# Minibinder design against a Neoptera lysozyme

Target, a lysozyme from Neoptera: MQVPYLMLCLFIAVDGVYISNLNDACFRCLCHVAGCDMSHGCTNGYCGPYYISRVYWVDAGKPTLPEDDPDRKEAFEDCARDYYCSKKIVESYMTRFGRDCNNDGVTNCYDYMMINYHGGRSCSGPLFLTTHGMRWLAKFQECRF

Starting binder, 69 residues: QQEEEFRELMKLYLEMKEALKAMEAAYNNHGHIHFAAAADDEDAEELMRLMEESLERMKERLMEMMMQQ

In silico complex, binder last:
């Protein structure tokens, strides 16, 4: 195991989360694509403005509201419904799974949208093969960066 | 990088344009041809319409990016 990899992980954790091009404009876009529901609700197991599932939250490392317990029954729902806490879920998810999905040499908001659409373990595959994927892409195209 | 964003968008535009052309050809043939993800003719028409709209928006964005250079 190489020291550079360990130091890079510690650097990211210590200096706060910096994820290439995951900025305020991208978060507005990801919210928009997800529906940006600020009503603090859950629908069919998906919660909050970023439309987060429990599986997504677990994969993100179970971030919680301040002083909450990730093993508490409603810890997921409470964090996912809160705008700031749900942003942390997305940041944590992209720290783990962020990558260049279309191999253009840059990890950008398009890649983060693709990761959210396909899941973090696979982000390849065109969106334009289904109406669901096209509606997702159409909302992404409305974003301004 | 602005150049990298342009290349990314151009690649997507061209890929979608070729896919739409193939889908239109298959759809107009009325034969056995099924796209793996396509459900029925109504889904195929809606999909092609969404693709046409998206291609137009991508074209406009690409032109805007060229004007900024």
């Amino acid at each position: 195991m190489q020291v550079p990899y360990l130091m890079l992980c510690l650097f990211i954790a210590v200096d706060g989360v910096y994820i290439s091009n995951l900025n305020d404009a991208c978060f507005r876009c990801l919210c928009h694509v997800a529906g940006c529901d600020m009503s603090h609700g859950c629908t069919n197991g998906y919660c909050g403005p970023y439309y987060i599932s429990r599986v997504y939250w677990v994969d993100a490392g179970k971030p919680t509201l301040p002083e909450d317990d990730p093993d508490r029954k409603e810890a997921f729902e409470d964090c996912a419904r809160d705008y700031y806490c749900s942003k942390k879920i997305v940041e944590s998810y992209m720290t783990r799974f962020g990558r260049d999905c279309n191999n253009d040499g840059v990890t950008n908001c398009y890649d983060y949208m693709m990761i959210n659409y396909h899941g973090g373990r696979s982000c390849s595959g065109p969106l334009f093969l289904t109406t669901h994927g096209m509606r997702w892409l159409a909302k992404f195209q409305e974003c301004r960066f | 990088q602005q150049e990298e964003e342009f290349r990314e968008l151009m690649k997507l535009y061209l890929e979608m344009k070729e896919a739409l052309k193939a889908m239109e050809a298959a759809y107009n043939n009325h034969g056995h041809i099924h796209f793996a993800a396509a459900a029925d003719d109504e889904d195929a028409e809606e999909l092609m319409r969404l693709m046409e709209e998206s291609l137009e928006r991508m074209k406009e964005r690409l032109m805007e990016m060229m004007m900024q250079q």

The site combines a target helix carrying Thr131, Met134, Arg135, Leu137 and Gln141, the adjacent Phe128 loop, and a more polar patch around Asn102, Asp104 and Asn108. The binder meets it with two helices joined by a loop. All structures and outcomes here are computed, and none comes from an experiment.

## The second helix and the polar patch

The first variant pairs D43Y with R57Y. The binder's Asp43 grazes target Thr131, and its Arg57 hydrogen-bonds to target Gln141. Together the replacements are predicted to diminish binding, and the starting design stays. The variant has no reliable pose, so its contacts are unknown and neither tyrosine can be singled out.

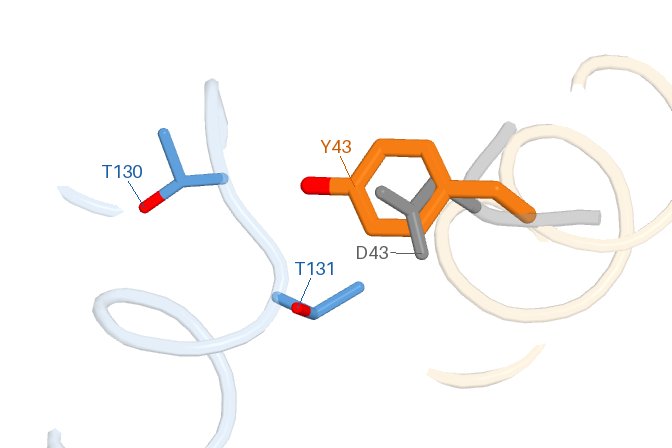
D43Y, overlaid on the earlier pose near target Thr130 and Thr131, with the old side chain gray, the new one orange and target residues blue. These views use one predicted model apiece and draw its polar contacts as dashes; some don't hold up in repeat predictions, and the text doesn't count them.

E8Q changes a binder glutamate that hydrogen-bonds to target Asn102 and Asn108 and lies close to the negative charges of Asp104 and Asp111. It is predicted to boost binding and is carried forward. Gln8 hydrogen-bonds to target Asp104 and Asn108 and rests against Tyr110, while binder Leu12 and Glu15 gain contacts with target Leu137 and Phe128, respectively. The neutral amide probably relieves repulsion, and it can donate a hydrogen bond to an aspartate.

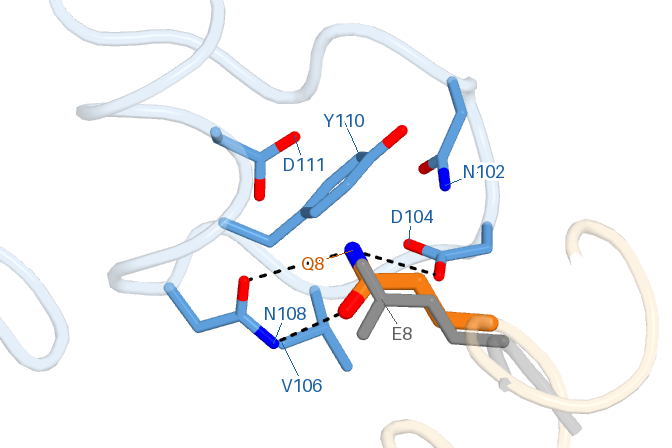
E8Q among target Asn102, Asp104, Val106, Asn108, Tyr110 and Asp111.

## Around the target's Phe128 loop and Thr131

F35V shrinks a binder loop residue that only brushes target Leu129. The replacement is predicted to be tolerated, with no real change from the best design so far, and is not kept. Val35 makes no lasting target contact, which suggests the ring contributes little.

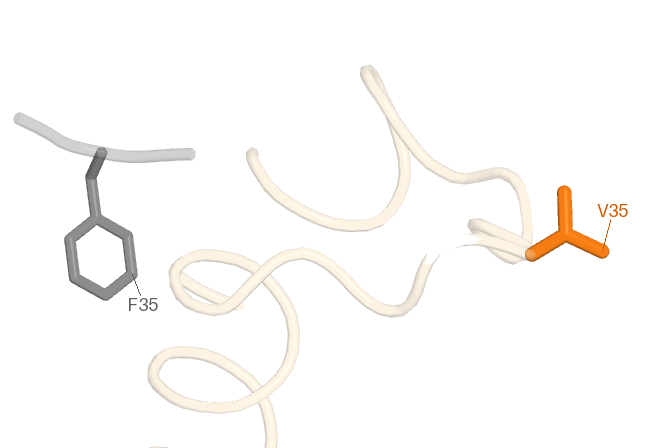
F35V, with the old binder overlaid on the new pose and no target residue near enough to draw.

L47A shortens a binder leucine that nestles against target Leu129, Thr130, Thr131 and Met134. It is predicted to be severely damaging and is dropped. The variant cannot be placed on the target with confidence. A lone methyl group probably leaves a gap where leucine bridges the target's loop and helix.

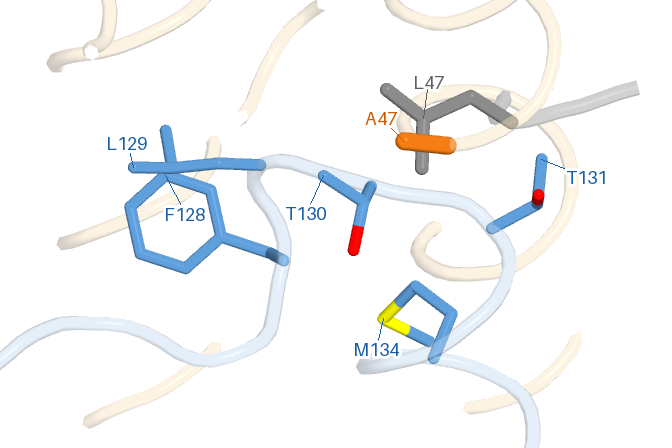
L47A beside target Phe128, Leu129, Thr130, Thr131 and Met134.

M16K and A19M arrive together on the first helix. Binder Met16 and Ala19 both lie against target Phe128, and Met16 also reaches Met134. The pair is expected to reduce affinity sharply and is discarded. No dependable pose emerges. Lysine may put a charge into a nonpolar contact, or methionine may crowd a space suited to alanine; the variant does not separate these possibilities.

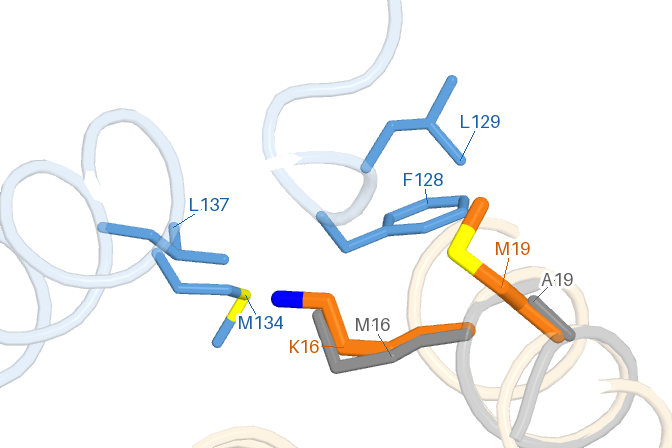
M16K and A19M, overlaid on the earlier pose near target Phe128, Leu129, Met134 and Leu137.

## Along the target's Met134 helix

The next variant combines E46L and R57F. Binder Glu46 touches target Thr131 and forms a salt bridge with Arg135, while binder Arg57 leans on target Gln141. Binding is predicted to diminish, so neither replacement is kept. The pose is uncertain, but leucine cannot form that salt bridge. Both variants with an aromatic residue at 57 fare worse, although each carries another replacement that could be responsible.

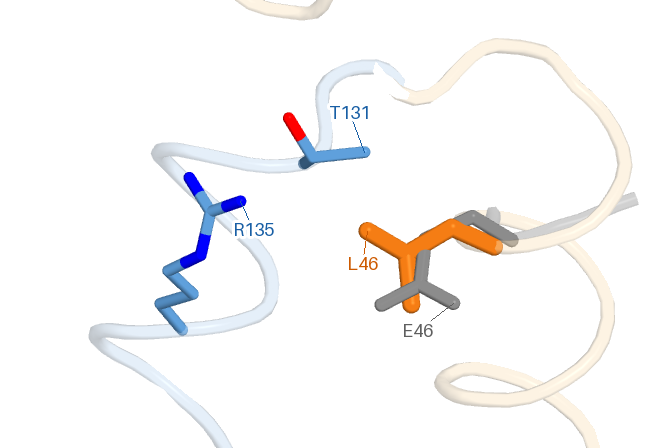
E46L next to target Thr131 and Arg135.

M51I and S54L alter a binder methionine that contacts target Phe128 and Met134, and a serine that hydrogen-bonds to target Gln141. This combination is predicted to be advantageous and becomes the best design so far. Ile51 retains only Met134, but Leu54 spreads across target Met134, Leu137, Ala138 and Gln141. Binder Arg61 also comes to lie against target Arg144. Covering more nonpolar surface plausibly outweighs the lost hydrogen bonding, though the two replacements share the credit.

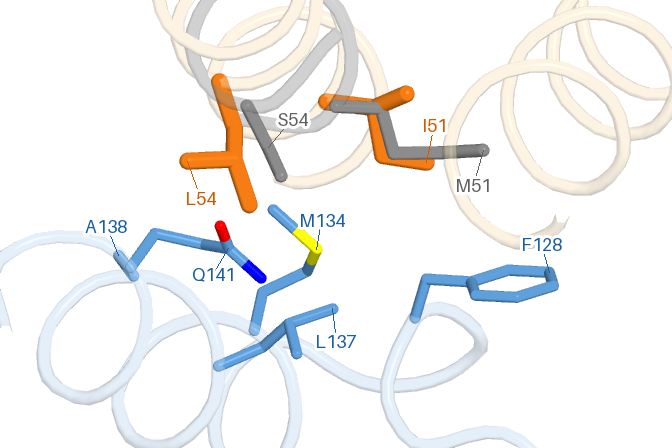
S54L and M51I with target Phe128, Met134, Leu137, Ala138 and Gln141.

L54I exchanges that new leucine, seated on target Met134, Leu137, Ala138 and Gln141, for its isomer. A large drop in affinity is expected, and Leu54 stays. Ile54 still touches Met134 and Ala138 but loses Leu137 and Gln141. Isoleucine branches closer to the backbone, so shape appears to matter here even when size and hydrophobicity are matched.

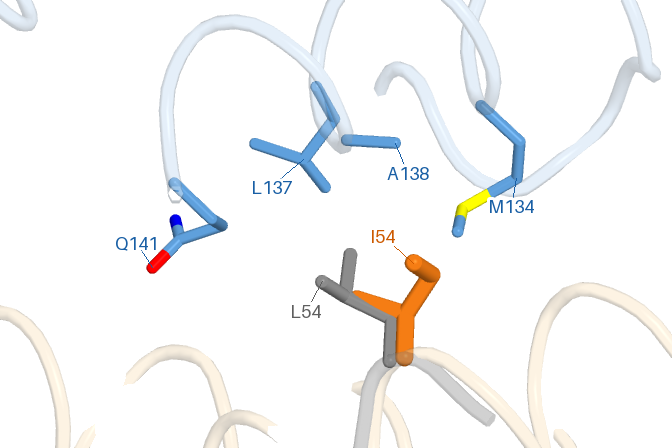
L54I facing target Met134, Leu137, Ala138 and Gln141.

## The Val106 edge and the binder loop

E4Q changes a binder residue resting on target Val106, and the accompanying H32E changes a loop residue with no persistent target contact. The two are expected to enhance affinity, and both are carried forward. Gln4 still rests on Val106 and Glu32 remains clear of the target, so the contacts do not explain the gain. Removing negative charge near the target's acidic patch might help, but neither replacement is tested alone.

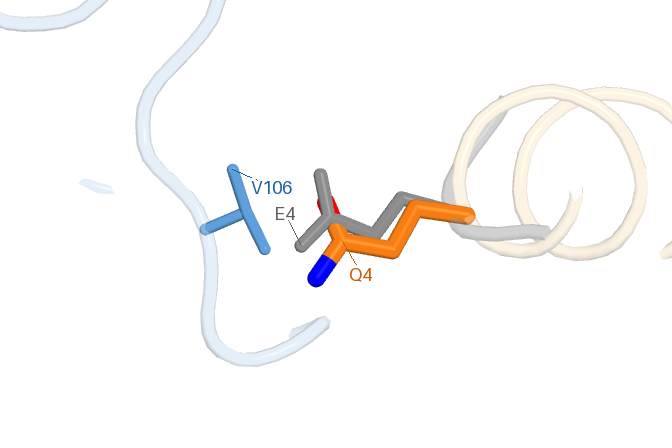
E4Q beside target Val106.

## The nonpolar center

L50A and I51V trim neighboring binder side chains. Both touch target Met134, and Leu50 also meets Thr131. The variant is predicted to be damaging and is set aside. Ala50 and Val51 still reach Met134, but position 50 loses Thr131, and binder Leu47 loses its own contact with Met134. The smaller pair probably loosens the packing of this whole cluster.

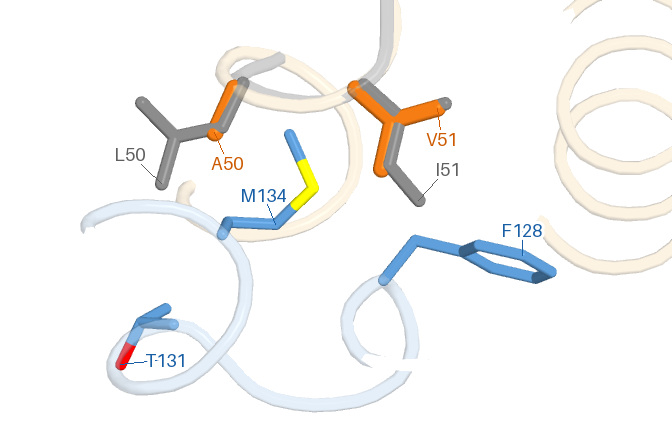
L50A and I51V near target Phe128, Thr131 and Met134.

L12M replaces a binder leucine that sits against target Phe128 and Leu137. It is predicted to diminish binding, so leucine is retained. Met12 keeps Leu137 but trades Phe128 for Tyr110, and binder Lys11 loses its hydrogen bond to the backbone of target Asn102. The longer, more flexible side chain may seat the first helix differently.

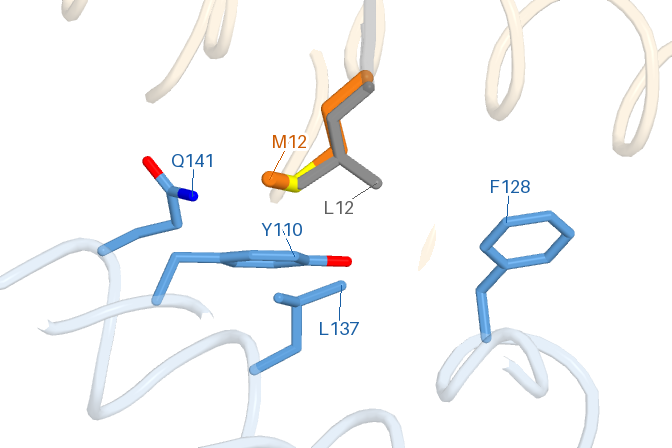
L12M among target Tyr110, Phe128, Leu137 and Gln141.

## The flanks of the second helix

D43E lengthens the binder aspartate that skims target Thr131. The replacement is predicted to boost binding and joins the best design so far. Glu43 makes the same marginal contact, leaving the gain unexplained at the interface. Glutamate generally suits helices better than aspartate, so it may steady the binder's own structure.

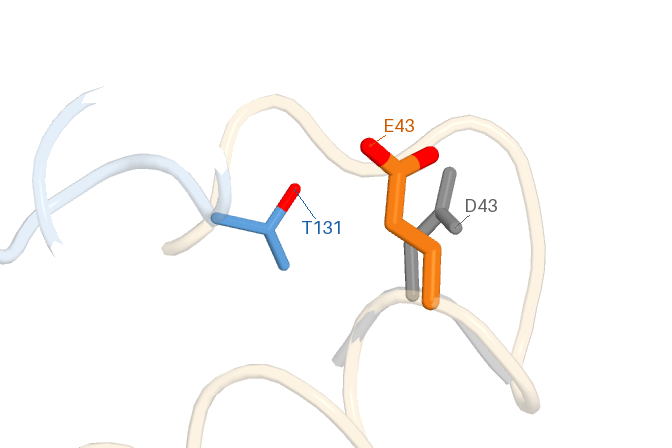
D43E near target Thr131.

R61L removes a binder arginine that lies against target Arg144, bringing two positive charges close together. The result is predicted to be highly damaging, and Arg61 stays. With no trustworthy pose for the variant, the cause is unclear. Arginine side chains can stack despite their like charge, and that contact may be worth more than the repulsion costs.

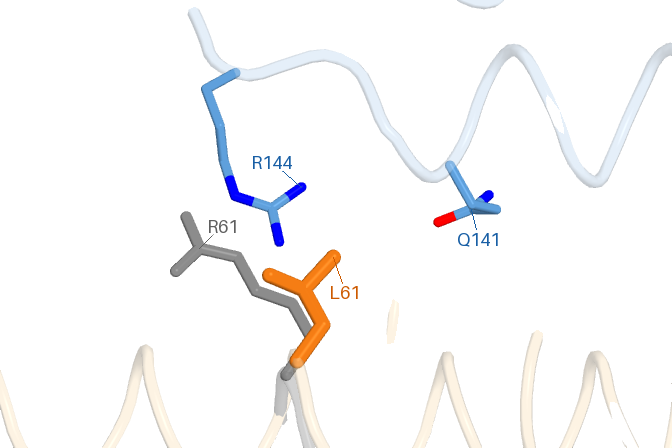
R61L, overlaid on the earlier pose near target Gln141 and Arg144.

## Binder positions outside the contact surface

K21E and E45M affect one residue on each binder helix, neither in regular contact with the target. The pair is expected to reduce affinity and is not adopted. The new side chains do not engage the target either, but binder Met58 loses a contact with target Gln141. Any effect is probably indirect, perhaps through the binder's charge or helix arrangement.

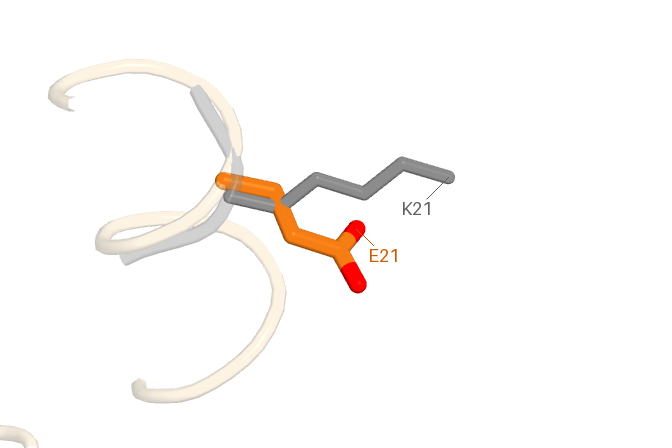
K21E, with no target residue close enough to show.

H30N and A38V both fall in the binder loop, at positions without a stable target contact. They are predicted to be tolerated, leaving binding about the same, and are not kept. Asn30 stays off the target, Val38 grazes target Leu129, and binder Ala37 gains a backbone-to-backbone hydrogen bond with Leu129. These peripheral additions seem to be worth little overall.

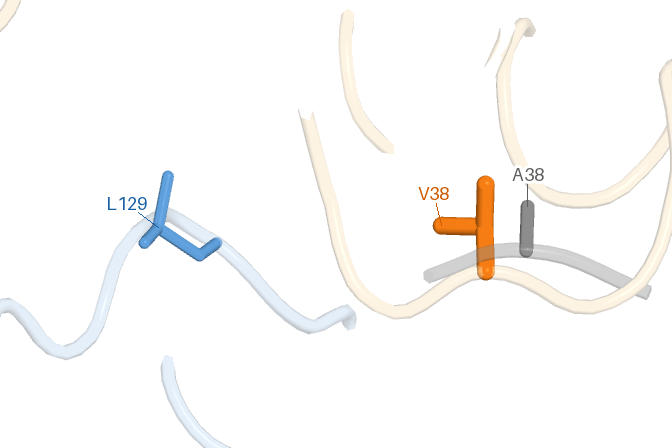
A38V beside target Leu129.

E18A removes a charge from the binder's first helix, at a position that does not consistently touch the target. Affinity is expected to be essentially unchanged, and Glu18 remains. Ala18 also makes no regular contact, and either residue suits a helix.

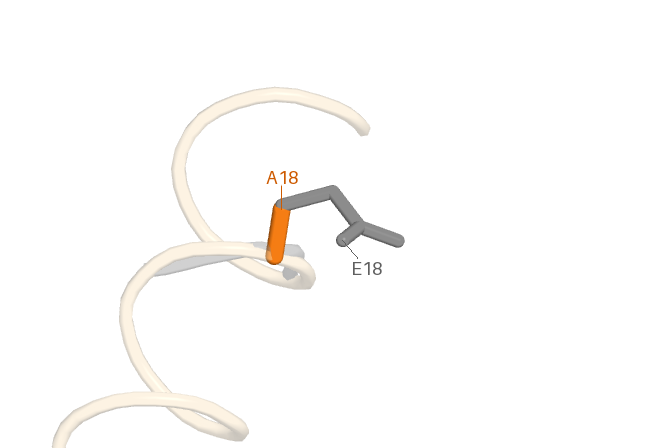
E18A, with no target residue within drawing range.

E24Q neutralizes another binder glutamate with no enduring target contact. The prediction is for no appreciable change in binding, so the best design so far stands. Gln24 likewise stays clear of the target, and charge here appears to matter little.

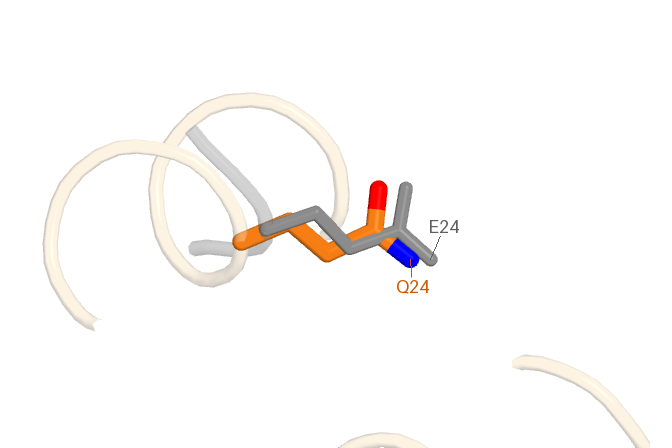
E24Q, with no target residue nearby to display.

## What the target wants from a binder

The best design overall carries E4Q, E8Q, H32E, D43E, M51I and S54L. It is predicted to bind far better than the starting design, and its interface is modelled with confidence.

Final binder: QQEQEFRQLMKLYLEMKEALKAMEAAYNNHGEIHFAAAADDEEAEELMRLIEELLERMKERLMEMMMQQ

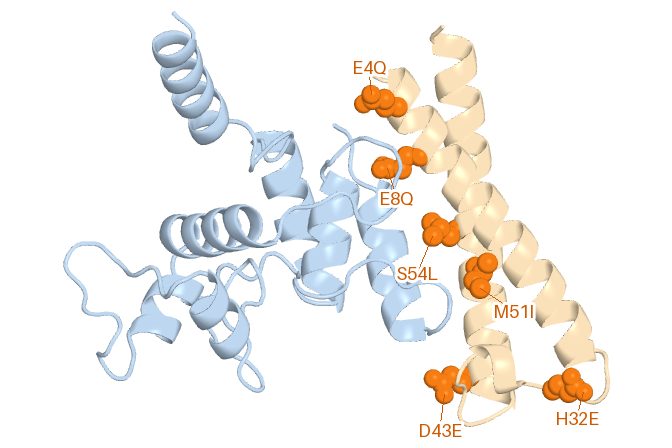
The whole final complex, with the target pale blue, the binder pale orange and side chains that differ from the start as orange spheres.

The predictions favor a closely fitted nonpolar face over target Phe128, Met134 and Leu137, supplied by binder Leu12, Met16, Ala19, Leu47, Leu50, Ile51 and Leu54. Single replacements support leucine most directly at 12, 47 and 54, where methionine, alanine and isoleucine, respectively, fall short. Paired replacements argue against shrinking 50 and 51 together, or combining a charge at 16 with bulk at 19.

At the edges, the predictions favor polar side chains. Neutral Gln8 suits the patch around target Asp104 and Asn108 better than glutamate, and binder Lys11 hydrogen-bonds to the backbone of target Asn102. On the second helix, glutamate is preferred to aspartate at 43, Glu46 rests on target Thr131, Arg57 ends in a salt bridge with target Glu142, and Arg61 is worth keeping beside target Arg144 despite the like charge. Every variant that puts nonpolar or aromatic residues at these second-helix edge positions is predicted to bind less well, so they are best avoided there.